The target was a 3-hydroxyacyl-[acyl-carrier-protein] dehydratase from Mucilaginibacter, an enzyme of bacterial fatty acid synthesis. The site centered on one of its helices, with neighboring loops and strands on either side.

Target sequence: MLQESFFQFTTPQTDGNTSTTTIALNAAHQIFEGHFPGQPVVPGVCMMQMVKEVLENIIGTKTKLVKAGDMKFLAILNPQVNHTADMQITCIANDDDTLKVDAAIRHEGTIFFKFKGVFKK

Starting design, a 65-residue helical minibinder: DEEEEESRRLFRRFLRLVQYDPLESFPIMKKMFKELENRPLSDRQKKFVKFIKKIYRSLFLGEDQ

Modelled complex:
């Protein structure tokens, strides 16, 4: 959905239940013309969708969000200031095809987004 | 006019929700999409609403658009 036109990401590197990747944002994406003129801002819901798409690459199948437990938007992500950022995903599978997911988007000392929730295969 | 003012208020609320409160507001967003589709939005606003609607459908319905 967002991959390629809005962002790209490096092949996730997995160690145990935790995967890391670098995301690269497209500051020229058409939605930034209106959100906001002269100062692009990644919408909070787009950060969630990017997590979903990286998660699906890691686990190899489609998912949907079934429960959002905790979600924090800690800094504004401007793709003109941060062309890239780092994403970390911790994913633990349960017996019922659900996935307990922790995710963060950060760059150096700045945390943009933190999420805890449940997806389903 | 009154309809134009209401459309601006609704769109501002929509922007706040998609930026700062996107998941706690999902039932509200379903209602907002229906209301926004009936409002005289600019072409830029319409493109943004359509884009955001696809994201919500992907997240919560698993729809691949």
């Amino acid at each position: 959905m967002l991959q390629e036109s809005f962002f790209q990401f490096t092949t996730p590197q997995t160690d145990g239940n935790t995967s890391t990747t670098t995301i690269a944002l497209n500051a020229a994406h058409q939605i930034f013309e209106g959100h906001f003129p002269g100062q692009p801002v990644v919408p909070g819901v787009c950060m969630m969708q990017m997590v979903k798409e990286v998660l699906e690459n890691i686990i190899g199948t489609k998912t949907k969000l079934v429960k959002a437990g905790d979600m924090k938007f800690l800094a504004i992500l401007n793709p003109q200031v941060n062309h890239t950022a780092d994403m970390q995903i911790t994913c633990i599978a349960n017996d019922d095809d659900t996935l307990k997911v922790d995710a963060a988007i950060r760059h150096e000392g700045t945390i943009f987004f933190k999420f805890k929730g449940v997806f389903k295969k | 006019d009154e309809e134009e003012e209401e459309s601006r208020r609704l769109f501002r609320r929509f922007l706040r929700l998609v930026q700062y409160d996107p998941l706690e507001s999902f039932p509200i967003m379903k209602k907002m999409f229906k209301e926004l589709e009936n409002r005289p939005l600019s072409d830029r606003q319409k493109k943004f609403v359509k884009f955001i609607k696809k994201i919500y459908r992907s997240l919560f319905l698993g729809e691949d658009q």

Every structure and binding outcome here was computed from modelled complexes, not measured. Each trial made substitutions in the best design so far, the incumbent, and was compared with it.

## Trial 1: V18K/K54R/S58E

In the binder's first helix, V18 made backbone hydrogen bonds with target G44 and V45. In its third, K54 touched target M1, and S58 hydrogen-bonded to target Q49 and K52. The variant showed a large loss in predicted affinity.

K18 lay against target H35 without the backbone bonds, while R54 still touched M1. E58 formed a salt bridge with target K52 but sat near the like-charged target E53. The lost bonds and that repulsion may have outweighed the new bridge.

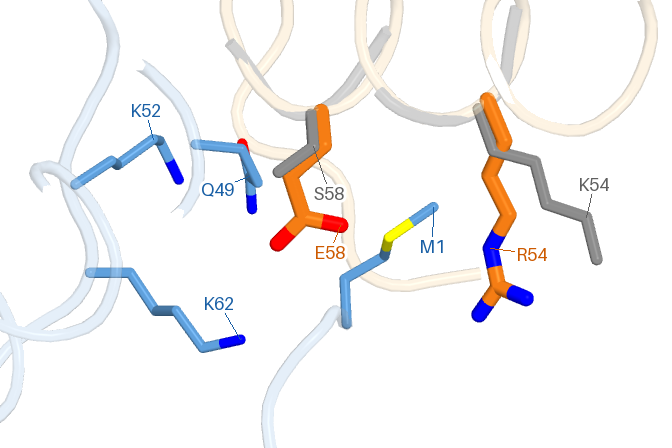
S58E and K54R near target M1, Q49, K52 and K62, with old side chains gray, new ones orange and target residues blue. In every panel, a dashed line is a polar contact in that particular model; only those that persist from model to model count as bonds in the text.

## Trial 2: V18L/F51S/L59W

Besides V18, this changed two third-helix residues. F51 nestled among target L2, F6, H29, I31 and C46, and L59 touched target M48 and K52 and bonded backbone to backbone with L65. The substitutions appeared to compromise predicted binding severely.

The pose shifted, S51 only grazed target M1, and the backbone bonds at binder positions 18 and 59 vanished. W59 reached target F115 and F119, but probably could not compensate for those losses.

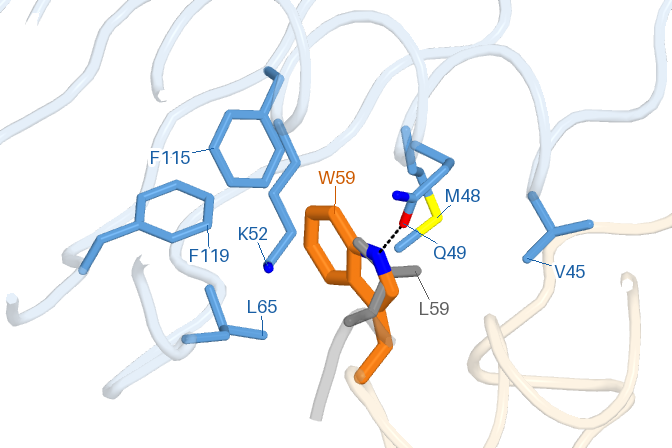
L59W with target M48, Q49, K52, L65, F115 and F119.

## Trial 3: L59M/D64P

L59 changed again, along with D64, which formed a salt bridge from the binder's tail to target K62. With these in place, the binder was expected to bind worse.

M59 kept leucine's contacts and backbone bond and added target Q49, whereas P64 made no stable contact. The missing salt bridge was the most visible explanation, although methionine's flexibility could also have cost something.

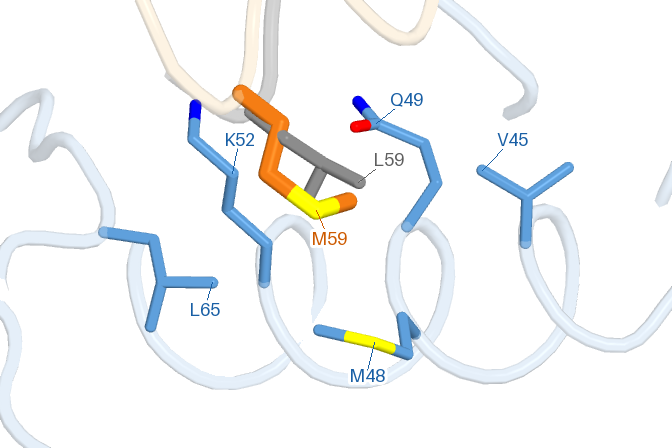
L59M with target V45, M48, Q49, K52 and L65.

## Trial 4: Q19E/I52E

Binder Q19 rested on target P43 and hydrogen-bonded to the backbone of G44, while binder I52 touched target V45. The pair rendered the binder far weaker in the prediction.

No reliable pose emerged. Glutamate lacks glutamine's hydrogen-bond donor, and burying a charge against valine is costly, so either substitution could have been responsible.

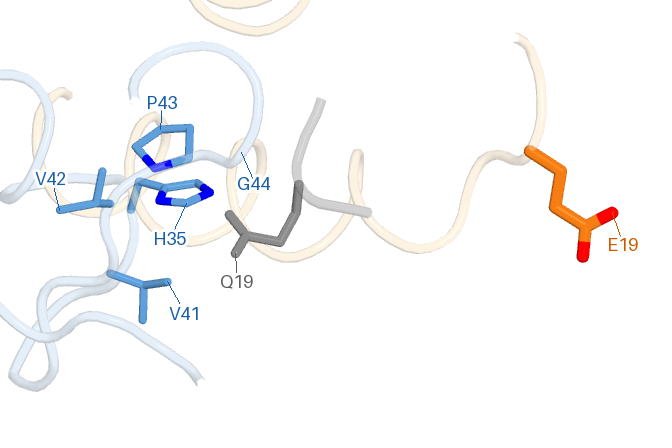
Q19E, with the variant overlaid on the earlier pose, near target H35, P43 and G44.

## Trial 5: Q19G/R44S/S58N

Alongside Q19 and S58, this replaced R44, which lay against target E33 and G34 from the binder's third helix. The result was computed to be a poorer binder than the incumbent.

N58 preserved the hydrogen bonds to target Q49 and K52. G19 lost its bond and S44 scarcely reached target G34, which suggested that those shortened side chains were the problem.

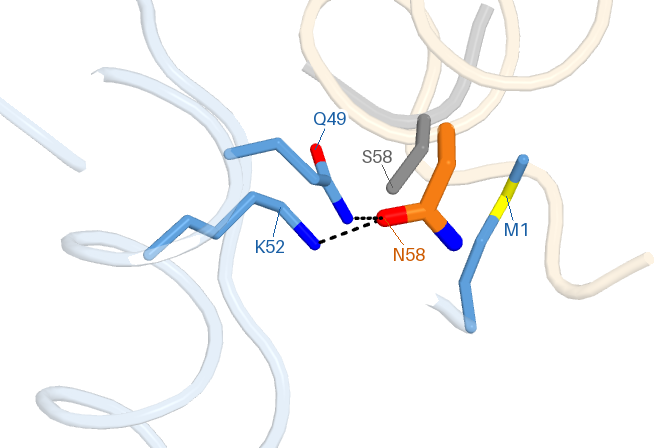
S58N with target M1, Q49 and K52.

## Trial 6: L23R/F48R

L23, in a binder loop, touched target M48, L65, A68 and M71. F48, in the third helix, covered target I31, H35 and P43. In the modelled complex, the variant bound less favorably than the incumbent.

Both arginines found hydrogen bonds to the target backbone, R23 at A68 and G69, and R48 at I31 and E33. Both also gave up packing, and exposed polar bonds plausibly made a poor trade for it.

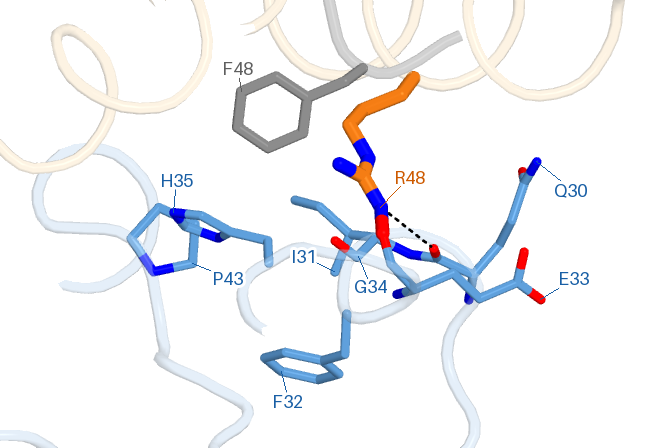
F48R with target I31, E33, G34, H35 and P43.

## Trial 7: P22S/F60T

The binder's loop residue P22 sat against target V45, M71 and F73, and its third-helix F60 against target L65. Predicted affinity fell.

S22 merely brushed target M71, and T60 brushed K64 and L65. Both substitutions removed nonpolar contact, and losing proline may also have loosened the loop.

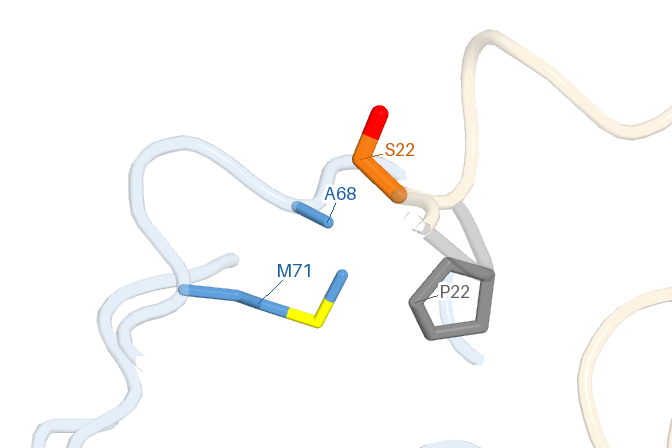
P22S, with the old binder overlaid on the new pose, near target A68 and M71.

## Trial 8: F51Y/I55G

Binder F51 occupied the patch around target F6 and I31. A helical turn away, I55 touched target M1, L2, V45 and Q49. Changing both appeared to weaken modelled binding sharply.

The variant had no dependable pose. Tyrosine may have pushed a hydroxyl into a mostly nonpolar space, while glycine would remove packing and could destabilize the helix.

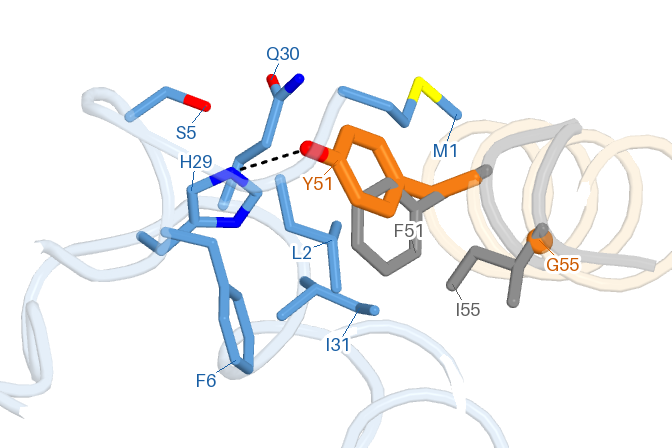
F51Y and I55G with target M1, L2, F6, H29 and I31.

## Trial 9: L15N/P22E/L23R

L15, in the binder's first helix, only skimmed target H35 and F36, while P22 and L23 flanked target M71. With all three replaced, the binder was predicted to bind worse.

N15 gained hydrogen bonds to target G34 and H35, and R23 to G69. However, E22 hardly touched the target, and binder V18 lost its bond to target V45. As in trial 7, removing proline may have unseated this stretch.

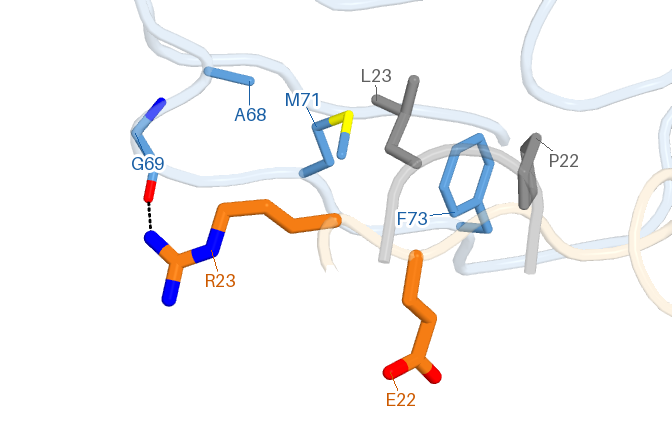
P22E and L23R, with the old binder overlaid on the new pose, near target A68, G69, M71 and F73.

## Trial 10: Y20E/L23Y/F60A

Y20 grazed target F73 from the end of the binder's first helix, and L23 and F60 both touched target L65. The substitutions left the binder about equally potent in the prediction.

Y23 lay along target L65, K67, A68 and M71, while E20 and A60 made only glancing contact. Binder P22 gained target M48, and binder F26 reached target L65. F60 thus seemed dispensable here, pointing toward P22S as the likelier cause in trial 7.

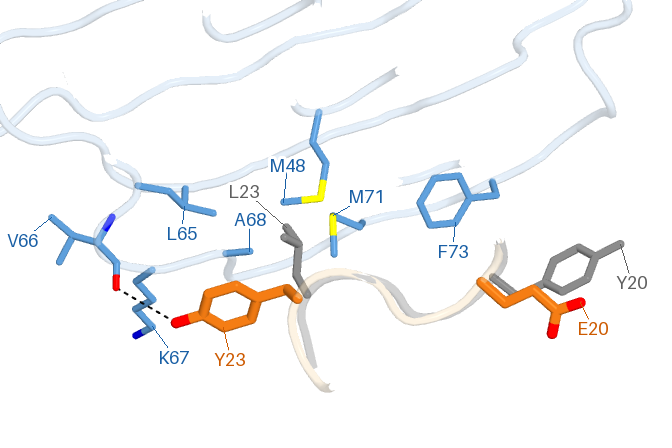
L23Y and Y20E near target L65, K67, A68, M71 and F73.

## Trial 11: F48H/L61P

Binder F48 spanned target I31, H35 and P43, while L61, late in the third helix, barely reached target K64. This was likely a poorer binder than the incumbent, by the calculation.

H48 lost target P43. P61 touched target K64, but nearby binder S58 and L59 both lost contact with target K52. A smaller, more polar ring and a proline-distorted helix end were both plausible causes.

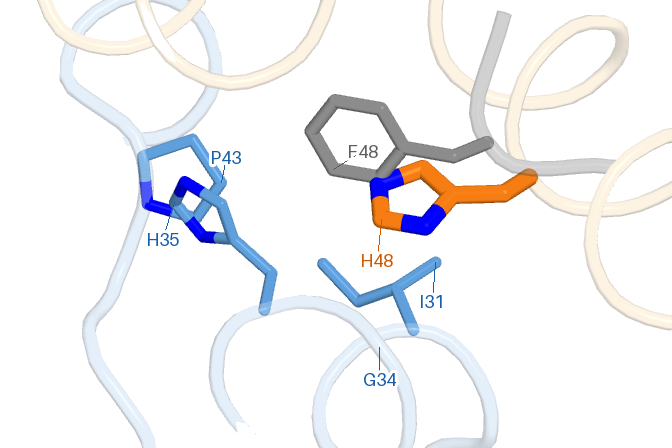
F48H with target I31, G34, H35 and P43.

## Trial 12: L23N/D64E

These replaced the binder's loop leucine beside target M48 and L65, and the aspartate paired with target K62. In the model, the variant bound about as favorably as the incumbent.

N23 retained only target A68 and M71, and binder P22 again picked up M48. E64 kept the salt bridge, though near the like-charged target E56. Position 23 apparently did not require leucine.

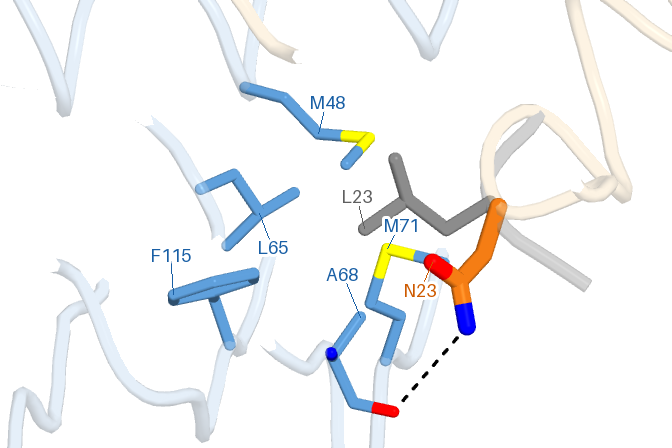
L23N with target M48, L65, A68 and M71.

## Trial 13: L23F/I55W

Aromatics replaced binder L23, beside target M71, and binder I55, which lay against target M1, L2, V45 and Q49. Predicted affinity dropped steeply.

No trustworthy pose was found. Since position 23 had accommodated tyrosine, the likelier explanation was that tryptophan was too bulky for position 55.

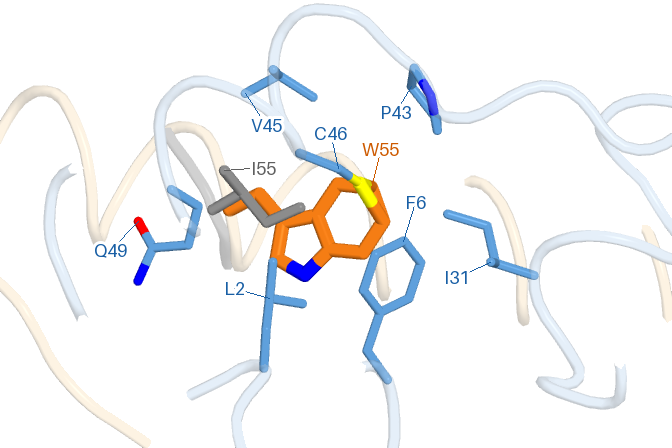
I55W with target L2, F6, V45, C46 and Q49.

## Trial 14: V18S/L23F

L23F returned, paired with a change to binder V18, whose backbone bonded to target G44 and V45. The pair appeared to compromise predicted binding.

S18 lost those bonds, and F23 lay against target V66 and K67 instead of leucine's partners. Every replacement of V18 had coincided with losing the bonds, suggesting that valine helped position the backbone. That F23 allowed a pose here also strengthened the case against I55W.

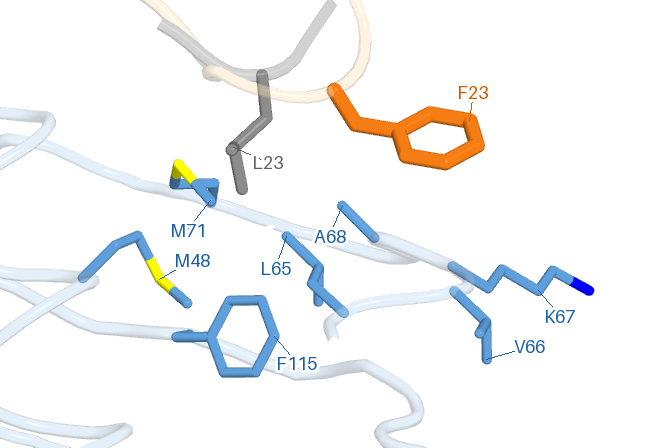
L23F with target M48, L65, V66, K67, A68 and M71.

## Trial 15: L23G/R44K/I55V

Binder L23 touched the patch around target M71, R44 touched target E33 and G34, and I55 lay between target L2 and V45. With these replaced, the binder was expected to bind better, and it became the incumbent.

G23 made little contact, K44 kept arginine's partners, and V55 kept all of isoleucine's except L2. Binder L15, P22 and F51 gained target F36, M48 and M1 respectively, though S58 lost a hydrogen bond to target K52. Smaller side chains may have let the binder settle closer, but no single substitution could be credited.

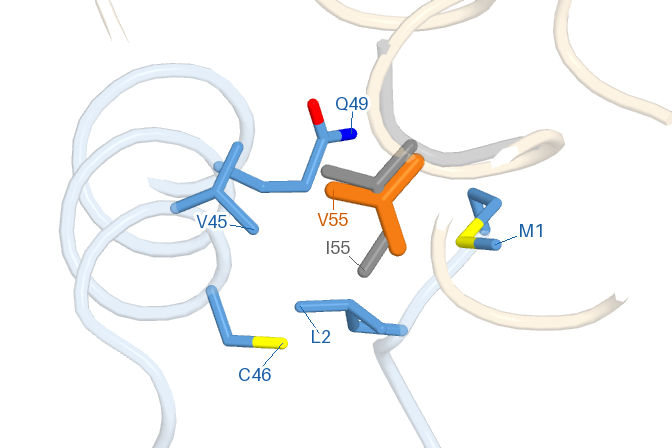
I55V with target M1, L2, V45, C46 and Q49.

## Trial 16: L17I/F26Y

Neither L17, in the binder's first helix, nor F26, in its second, had a steady target contact. The substitutions rendered the binder more potent in the prediction, and both were carried forward.

The new residues made no steady contact either, so the interface did not explain the gain. An effect on the binder's own fold was possible.

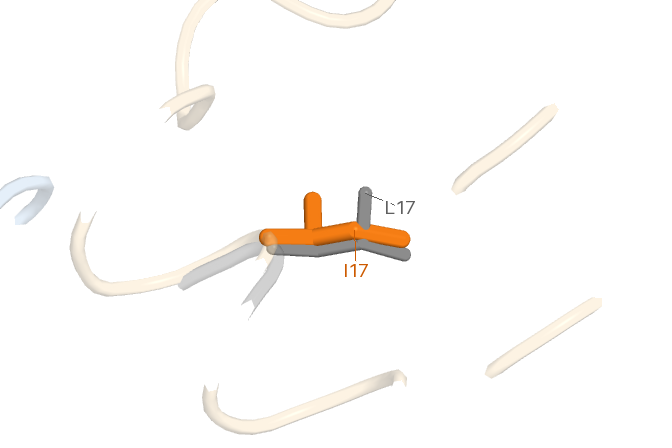
L17I, with no target residue close enough to draw.

## Trial 17: K47S/F48N

In the binder's third helix, K47 touched target Q30, and F48 still covered target I31, H35 and P43. The variant was computed to be a poorer binder than the incumbent.

S47 hydrogen-bonded to target Q30, and binder Q19 gained bonds to target H35 and V42. But N48 retained only I31, and binder K44 and I52 lost contacts. Again, new hydrogen bonds seemed unable to replace the phenyl ring.

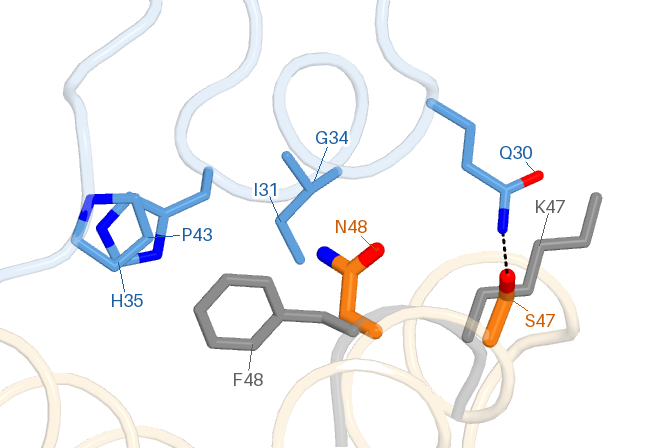
F48N and K47S with target Q30, I31, G34, H35 and P43.

## The final design

The best design came from trial 16 and carried L17I/L23G/F26Y/R44K/I55V. It was predicted to bind far better than the start, with a confidently modelled interface.

Final sequence: DEEEEESRRLFRRFLRIVQYDPGESYPIMKKMFKELENRPLSDKQKKFVKFIKKVYRSLFLGEDQ

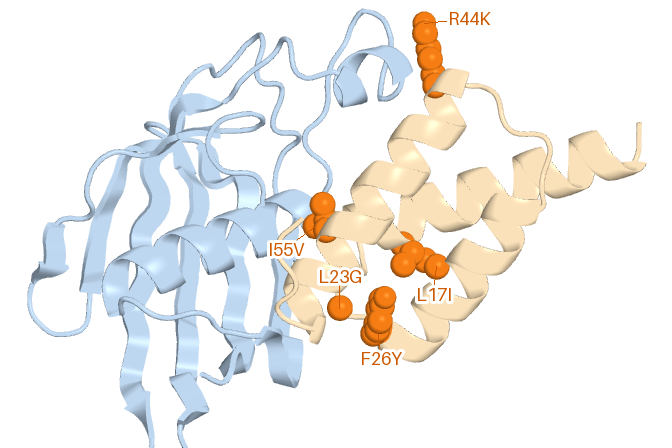
The final complex, with the target pale blue, the binder pale orange and side chains that differ from the start as orange spheres.

Because substitutions always came in groups, the lessons for individual positions remained inferences. The predictions favored a nonpolar face on the binder's third helix: phenylalanine at 48 over target I31, H35 and P43, phenylalanine at 51 beside target L2 and F6, isoleucine at 52 and a modest branched residue at 55 against target V45, and leucine at 59 by target M48 and L65. They also favored binder V18 and Q19 for hydrogen bonds to the target backbone around G44, and P22 for packing on target V45, M71 and F73.

At the edges, they favored a long basic residue at binder position 44 and an acidic one at 64, opposite target K62. Positions 20, 23 and 60 were more forgiving, with glycine at 23 in the best design. They disfavored glycine or tryptophan at 55, polar replacements for the central nonpolar residues, and new hydrogen bonds or salt bridges gained at the expense of packing or backbone bonds.